# Designing a minibinder against cytochrome c556

The target was cytochrome c556 from Betaproteobacteria.

Target sequence: MQLRPSALVLLLAALAGGPAAAHDHDAGSGSDQRQVIRLTPAEKHFLLSEMRGFVAITQKIVSAATANDMAAVAEAARVGGLKAHQKDFANPDSLVHGIRKKAPQAFFPLGRETHINFDRIAELATELKDRDVVLNTLADNLNNCIACHSAYRVEEAH

Starting binder sequence: SKEEEEYKRQIDALLEEMNEVIKEAKRVPGLSDEEFRILQEAVQKLYERLRRRPSAQAVVEFQAAIARVKHLIEEDKAAQ

Structure prediction before any mutation:
Amino acid sequence: MQLRPSALVLLLAALAGGPAAAHDHDAGSGSDQRQVIRLTPAEKHFLLSEMRGFVAITQKIVSAATANDMAAVAEAARVGGLKAHQKDFANPDSLVHGIRKKAPQAFFPLGRETHINFDRIAELATELKDRDVVLNTLADNLNNCIACHSAYRVEEAH
Amino acid sequence: SKEEEEYKRQIDALLEEMNEVIKEAKRVPGLSDEEFRILQEAVQKLYERLRRRPSAQAVVEFQAAIARVKHLIEEDKAAQ
């Protein structure tokens, strides 16, 4: 038996960007309408490795925050920050330059903001030592992750 | 600023794109006239919120919303 919710309700949920639109029972069977970023296999590997790194950093921040260990929060957040990634931007051989040329106009500025916000988390953890402030800032930064992953998808170019 | 004006232009273009996309929703999912008006108003409210603080994030959020709406329309077409 298939139940179909009101089309209006589903469309309104899609505008709101909530998980309800992604959890539609048919969500995995339809055409993916996200904008495609075509990357070489090496560029895709580089990007996915960075994405795995963000997951690990986020887990460490949450774990340290629940232990109220603000020094550990700051240490974990710095790994994801813009300062930690300056070598990639300075290295002319870095795959980031090829990715930048292939990505949509808003992709790179949003990625840069994500890195800056990890540095902001480290600063807040050090200066305020307030678990709620750290977790709220992390949640705001994760909205950037959600937005990109809702708008774009990566495919290999050959 | 120049960056803000560029993001505003992108958001304005995305509104035009979304309005074209939702025209399909009236036909394929079968929205009533009143339901379609509610959808149009919701699209306008989304646009106004994003336009108030133009940024790369706002552009990406609008692009994501368009992708989600298109996905639902395409799923409905496939189910018919």

Every structure and every change in binding described here was predicted by computation, not measured.

## Side chains across the three helices

The first variant, K70R in helix 3 of the binder, was predicted to weaken binding relative to the starting design. Lys70 had rested against the target's Gln33, and arginine did the same. The replacement kept the positive charge but ended in a broader, flatter group that found no new partner. The contacts did not explain the loss, and lysine was kept.

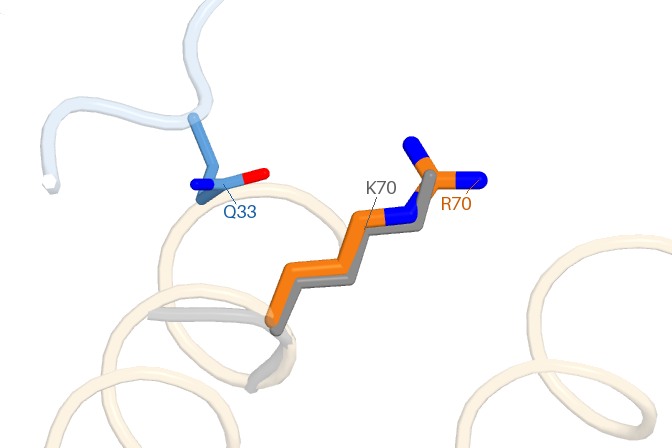
K70R beside the target's Gln33, with the old side chain in gray, the new one in orange and the target in blue. Throughout, dashed lines are the polar contacts of just the one model drawn; some don't hold up in repeat predictions, and the text doesn't count them.

Weaker binding was also predicted for E35R, a charge reversal in helix 2. Both glutamate and arginine lay against the target's Leu8, but the binder shifted its position. Its Glu6 gained a hydrogen bond to the target's Gln105, and its Glu61 met the target's Pro19. Meanwhile, binder Arg68 lost its hydrogen bond to the backbone of target Ala14, and binder Leu72 left target Leu10. The cost may have come from this wider rearrangement, since position 35 kept its partner. The variant was set aside.

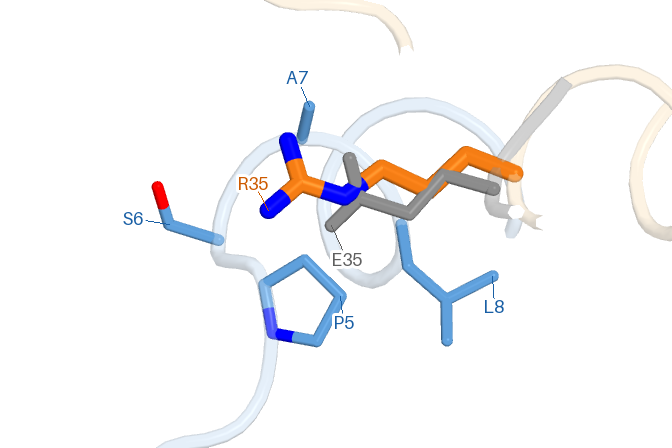
E35R with the target's Pro5, Ser6, Ala7 and Leu8.

In helix 1, Y7I was predicted to weaken binding greatly. The binder's Tyr7 had only grazed the target's Pro109, yet with isoleucine the binder could not be placed reliably on the target. So light a contact did not account for so large an effect. One possibility is that the aromatic ring supported the binder's own helical bundle in a way that a shorter, branched side chain could not. Tyr7 stayed.

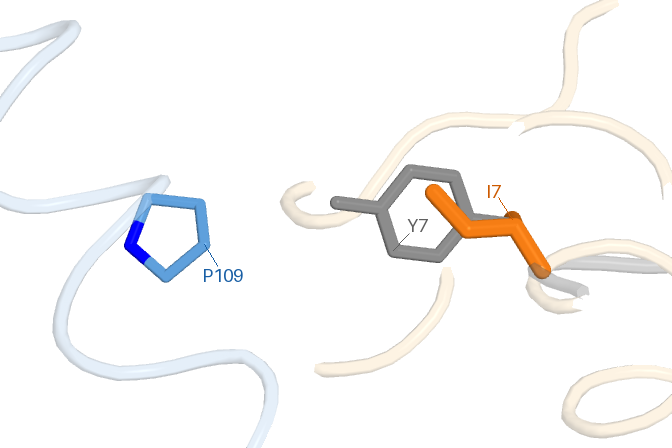
Y7I near the target's Pro109, with the variant superimposed on the earlier design's pose.

The helix 3 replacement R68L brought a large drop in predicted binding. Arg68 had lain along the target's Ala14 and Gly17 and formed a hydrogen bond to the backbone of Ala14. Leucine is shorter, and its side chain cannot donate such a bond. The binder took up a different pose, in which Leu68 merely brushed the target's Ala14 and Pro109. This suggested that arginine's reach and polar tip helped to set the binder's orientation, and it was retained.

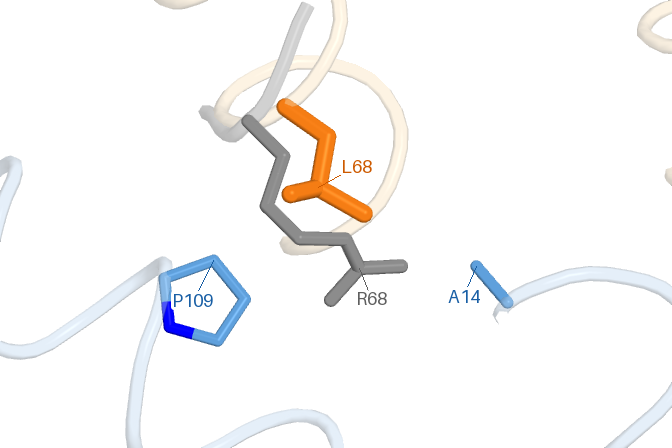
R68L with the target's Ala14 and Pro109, the old binder superimposed on the new pose.

Back in helix 1, Q10Y was predicted to weaken binding severely. The amide of the binder's Gln10 had formed a hydrogen bond with the target's Gln105. With tyrosine there was no trustworthy model of the complex from which to read new contacts. A rigid ring may have been a poor substitute for a flexible amide at this spot. The replacement was dropped.

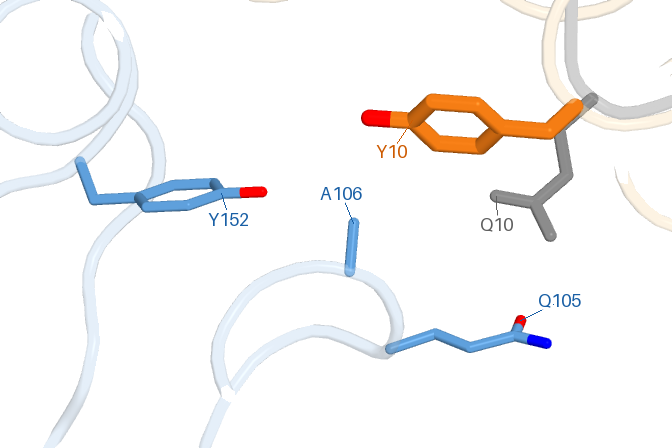
Q10Y overlaid on the earlier design's pose, with the target's Gln105, Ala106 and Tyr152.

A67E, in helix 3, likewise left predicted binding far weaker. The methyl group of Ala67 had sat against the target's Gln33 and Arg34. A glutamate might seem a natural partner for that arginine, but the variant had no dependable bound arrangement. The site probably lacked room for a longer, charged side chain. The starting design remained the best design so far.

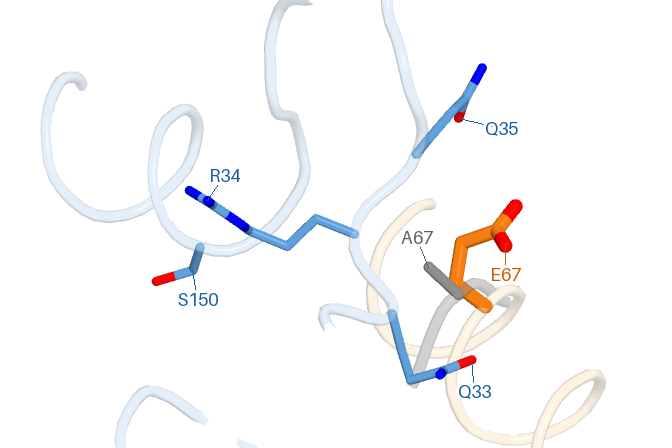
A67E among the target's Gln33, Arg34, Gln35 and Ser150.

## The beginning of helix 3

Q57L, near the start of helix 3, was predicted to strengthen binding. Gln57 had touched the target's Leu110 and formed a hydrogen bond with its Asn144. Leucine gave up that bond and stayed against Leu110. Elsewhere, binder Glu6 gained a hydrogen bond to target Gln105, while binder Ala67 lost contact with target Gln33.

A likely explanation is that pairing leucine with leucine was worth more than the lost bond. A polar group must shed water to bond across an interface, so its net contribution can be small. The Q57L variant became the best design so far and the basis for the next comparison.

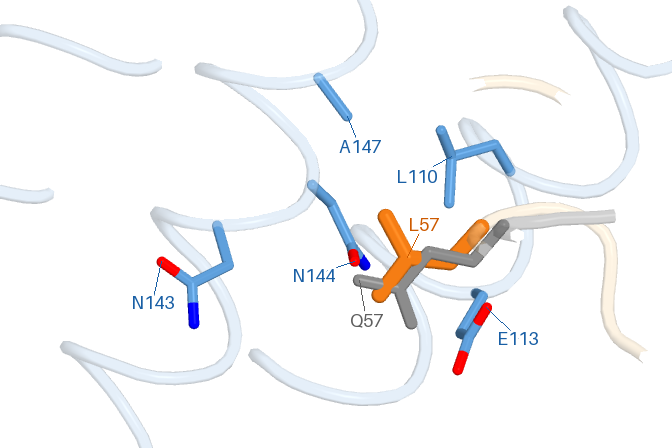
Q57L with the target's Leu110, Glu113, Asn143, Asn144 and Ala147.

## The first loop and the far end of helix 3

L31V, in the loop between helices 1 and 2, left predicted binding about unchanged. Leu31 had nestled against the target's Ala7, Leu8 and Leu11, whereas the shorter valine only skimmed Ala7 and Leu8. Close packing from this loop position therefore seemed dispensable, perhaps because helix 2 also covered that hydrophobic stretch of the target. With nothing gained, leucine was kept.

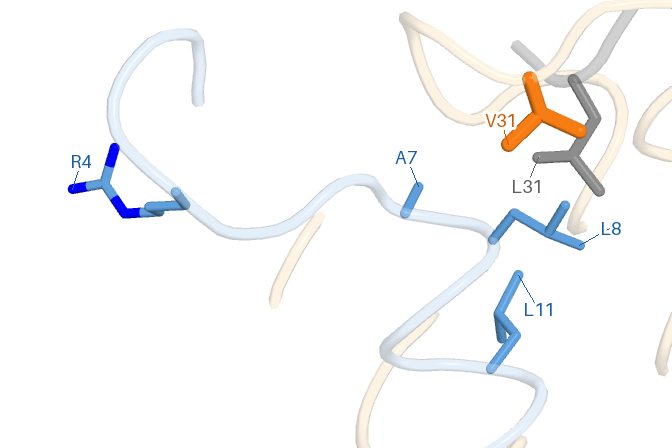
L31V beside the target's Arg4, Ala7, Leu8 and Leu11.

Toward the end of helix 3, E75L was predicted neither to strengthen nor to weaken binding appreciably. Glu75 had been close to the target's Asp24, which is also negatively charged. Leucine removed that pairing and leaned on the target's Ser29. The repulsion may have been mild to begin with, as water screens exposed charges, and serine offers leucine little hydrophobic surface. The replacement was not carried forward.

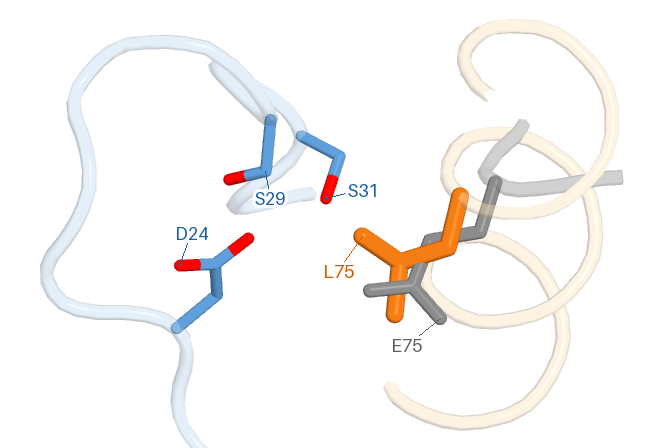
E75L with the target's Asp24, Ser29 and Ser31.

The loop replacement G30W made no real difference to predicted binding. Gly30 had had no consistent contact with the target. Tryptophan reached the target's Ala7, and binder Glu75 gained a hydrogen bond to target Ser31. The added contacts brought no evident benefit, possibly because a large ring lying on a small alanine buries little of its surface. Glycine remained in place.

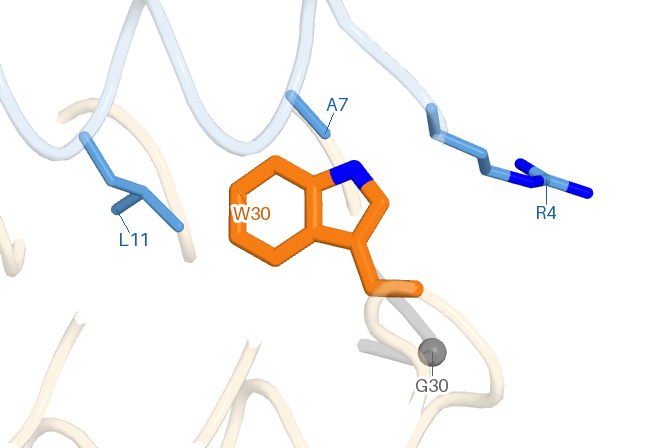
G30W near the target's Arg4, Ala7 and Leu11.

Predicted binding also held steady with H71S in helix 3. His71 had pressed against the target's Ser31, with hydrogen bonds to its backbone and side chain. Serine kept only the backbone bond. Nearby, binder Arg68 gained a hydrogen bond to the backbone of target Leu15, and binder Val69 came against that same leucine. These gains may have offset the losses, or the backbone bond may have been the part that mattered. The best design so far still carried Q57L alone.

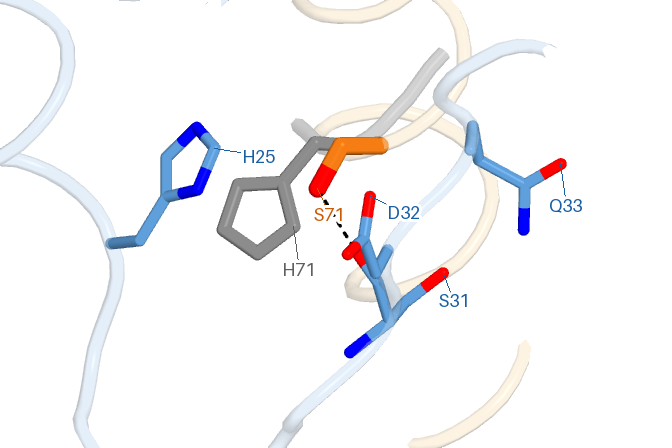
H71S with the target's His25, Ser31, Asp32 and Gln33.

At the next position along the helix, L72E was predicted to strengthen binding. Leu72 had contacted the target's Leu10 and Leu11, and glutamate kept only Leu10. Binder Val69 now met target Leu15, and binder Glu75 formed a hydrogen bond to target Ser31.

Putting a charge beside leucines would not usually be expected to help, and no salt bridge appeared to explain it. Glutamate's methylene groups may have preserved enough packing while the helix settled more favorably. However, each of the new contacts had appeared before, with H71S or G30W, without a predicted gain, so the cause remained uncertain. L72E joined Q57L in the best design so far.

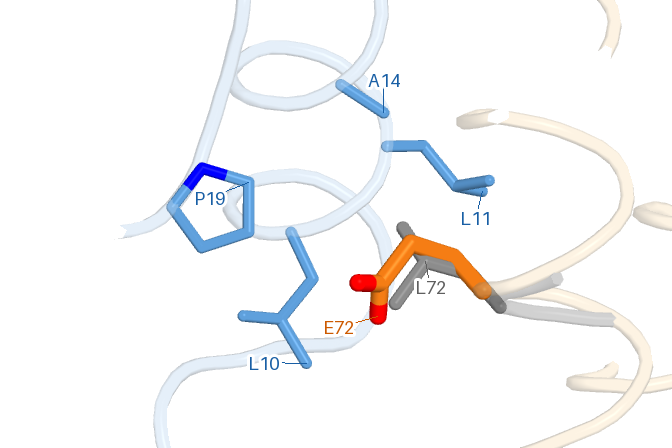
L72E among the target's Leu10, Leu11, Ala14 and Pro19.

## Packing along the helical faces

A64Q, in the middle of helix 3, was predicted to weaken binding sharply. Ala64 had fitted against the target's Ser150 and Ala151, and with glutamine the binder's position became uncertain. Small side chains facing one another let helices approach closely, so glutamine probably took up space that was not available. The result echoed A67E, about a turn away on the same face. Alanine was retained.

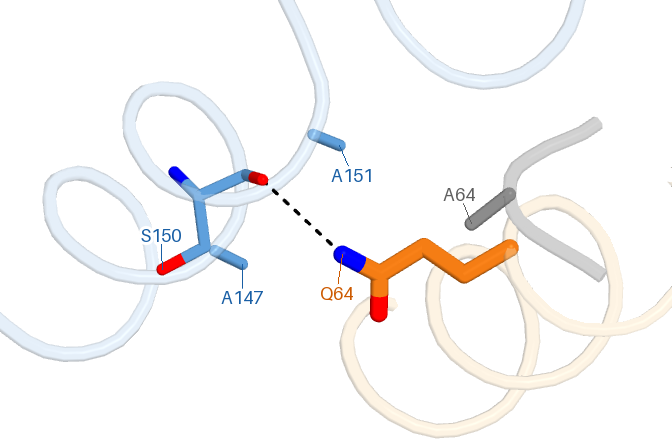
A64Q facing the target's Ala147, Ser150 and Ala151.

E72H changed the new glutamate in helix 3 and was predicted to weaken binding. Glu72 had touched the target's Leu10, while histidine touched both Leu10 and Leu11, as the original leucine had. Both residues that reached Leu11 thus fared worse than the one that did not. That contact may have been slightly awkward, or the negative charge may have helped in a way the contacts did not show. These variants could not separate the two explanations, and Glu72 stayed.

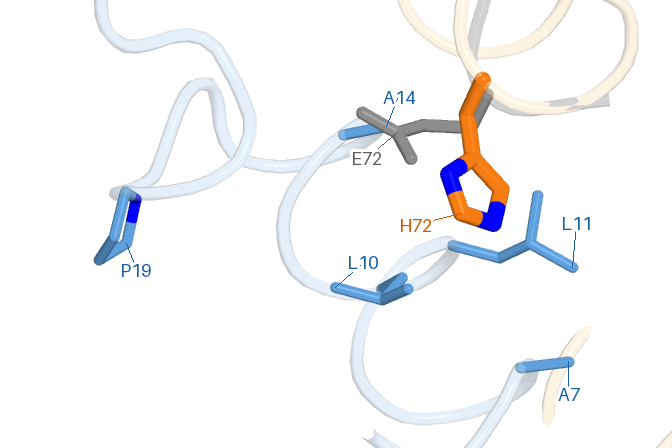
E72H with the target's Ala7, Leu10, Leu11, Ala14 and Pro19.

In helix 2, L39V caused a large loss of predicted binding. Leu39 had lain against the target's Leu11, but valine met Leu12 instead. Binder Leu31 lost contact with target Ala7, and binder Gln10, which by this stage simply rested against target Gln105, went back to a hydrogen bond with it.

Valine is shorter than leucine and branches next to the backbone, which makes it less comfortable in a helix. Either property could have disturbed the fit of helix 2. The same exchange had been tolerated at loop position 31, showing how much a conservative replacement depends on its setting. Leu39 was kept.

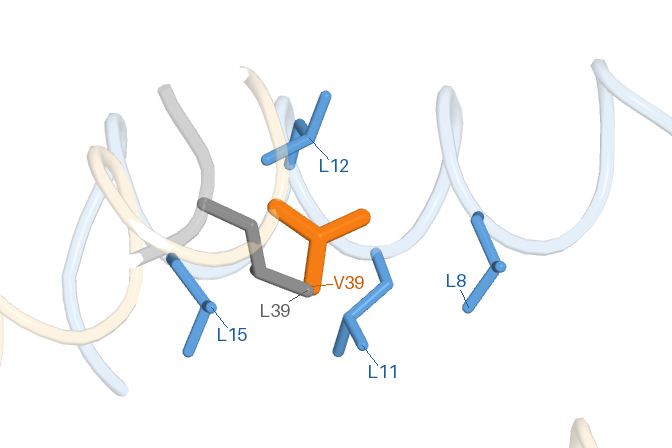
L39V alongside the target's Leu8, Leu11, Leu12 and Leu15.

The helix 1 replacement Q10A was predicted to weaken binding greatly. Gln10 had been in contact with the target's Gln105, and trimming it to a methyl group left no reliable placement for the binder. Since both the larger tyrosine and the smaller alanine had fared badly, crowding alone could not explain this position. Glutamine's combination of length, flexibility and polarity seemed to matter, even though its hydrogen bond was not present in every model. The variant was discarded.

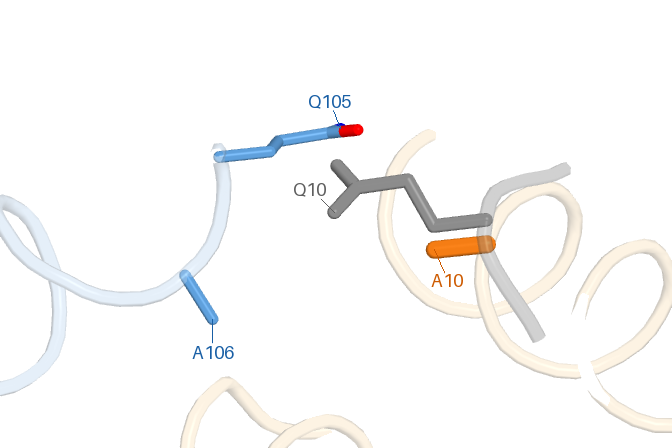
Q10A superimposed on the earlier design's pose, with the target's Gln105 and Ala106.

## The whole interface

The best design overall carried Q57L and L72E. It was predicted to bind far more strongly than the starting design, and its interface was modelled with confidence.

Final binder sequence: SKEEEEYKRQIDALLEEMNEVIKEAKRVPGLSDEEFRILQEAVQKLYERLRRRPSALAVVEFQAAIARVKHEIEEDKAAQ

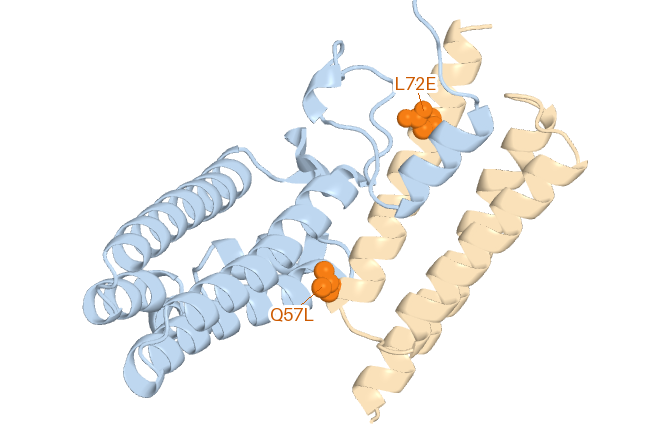
The whole final complex, with the target in pale blue, the binder in pale orange and the side chains changed by Q57L and L72E as orange spheres.

In the final model, helix 3 carried much of the interface. The binder's Ala56, Leu57, Val59 and Val60 covered a largely hydrophobic patch around the target's Ala106, Pro109 and Leu110, and binder Gln63 formed a hydrogen bond with target Tyr152. In another region, the binder's Met18, Leu31, Ile38, Leu39, Val43 and Val69 lined the target's leucine-rich helix from Ala7 to Leu15. Many of these positions were never varied, so their roles were inferred from the model alone.

For a binder to this target, the predictions favor leucine over glutamine at position 57, leucine over valine at 39, and glutamate over leucine or histidine at 72. They favor small side chains at 64 and 67, an arginine at 68 that can reach the target's backbone, and a glutamine at 10 facing the target's Gln105. They also support keeping the binder's Tyr7, Glu35 and Lys70, although direct contacts did not explain those preferences. Binder positions 30, 31, 71 and 75 each tolerated the replacement tried, without benefit.

The predictions argue against adding bulk to the alanine face of helix 3, shortening the side chains at 39 and 68, reversing the charge at 35, or exchanging Gln10 for a ring or a methyl group. They also give little reason to add contacts for their own sake, since both retained replacements gave up a contact at the position that changed.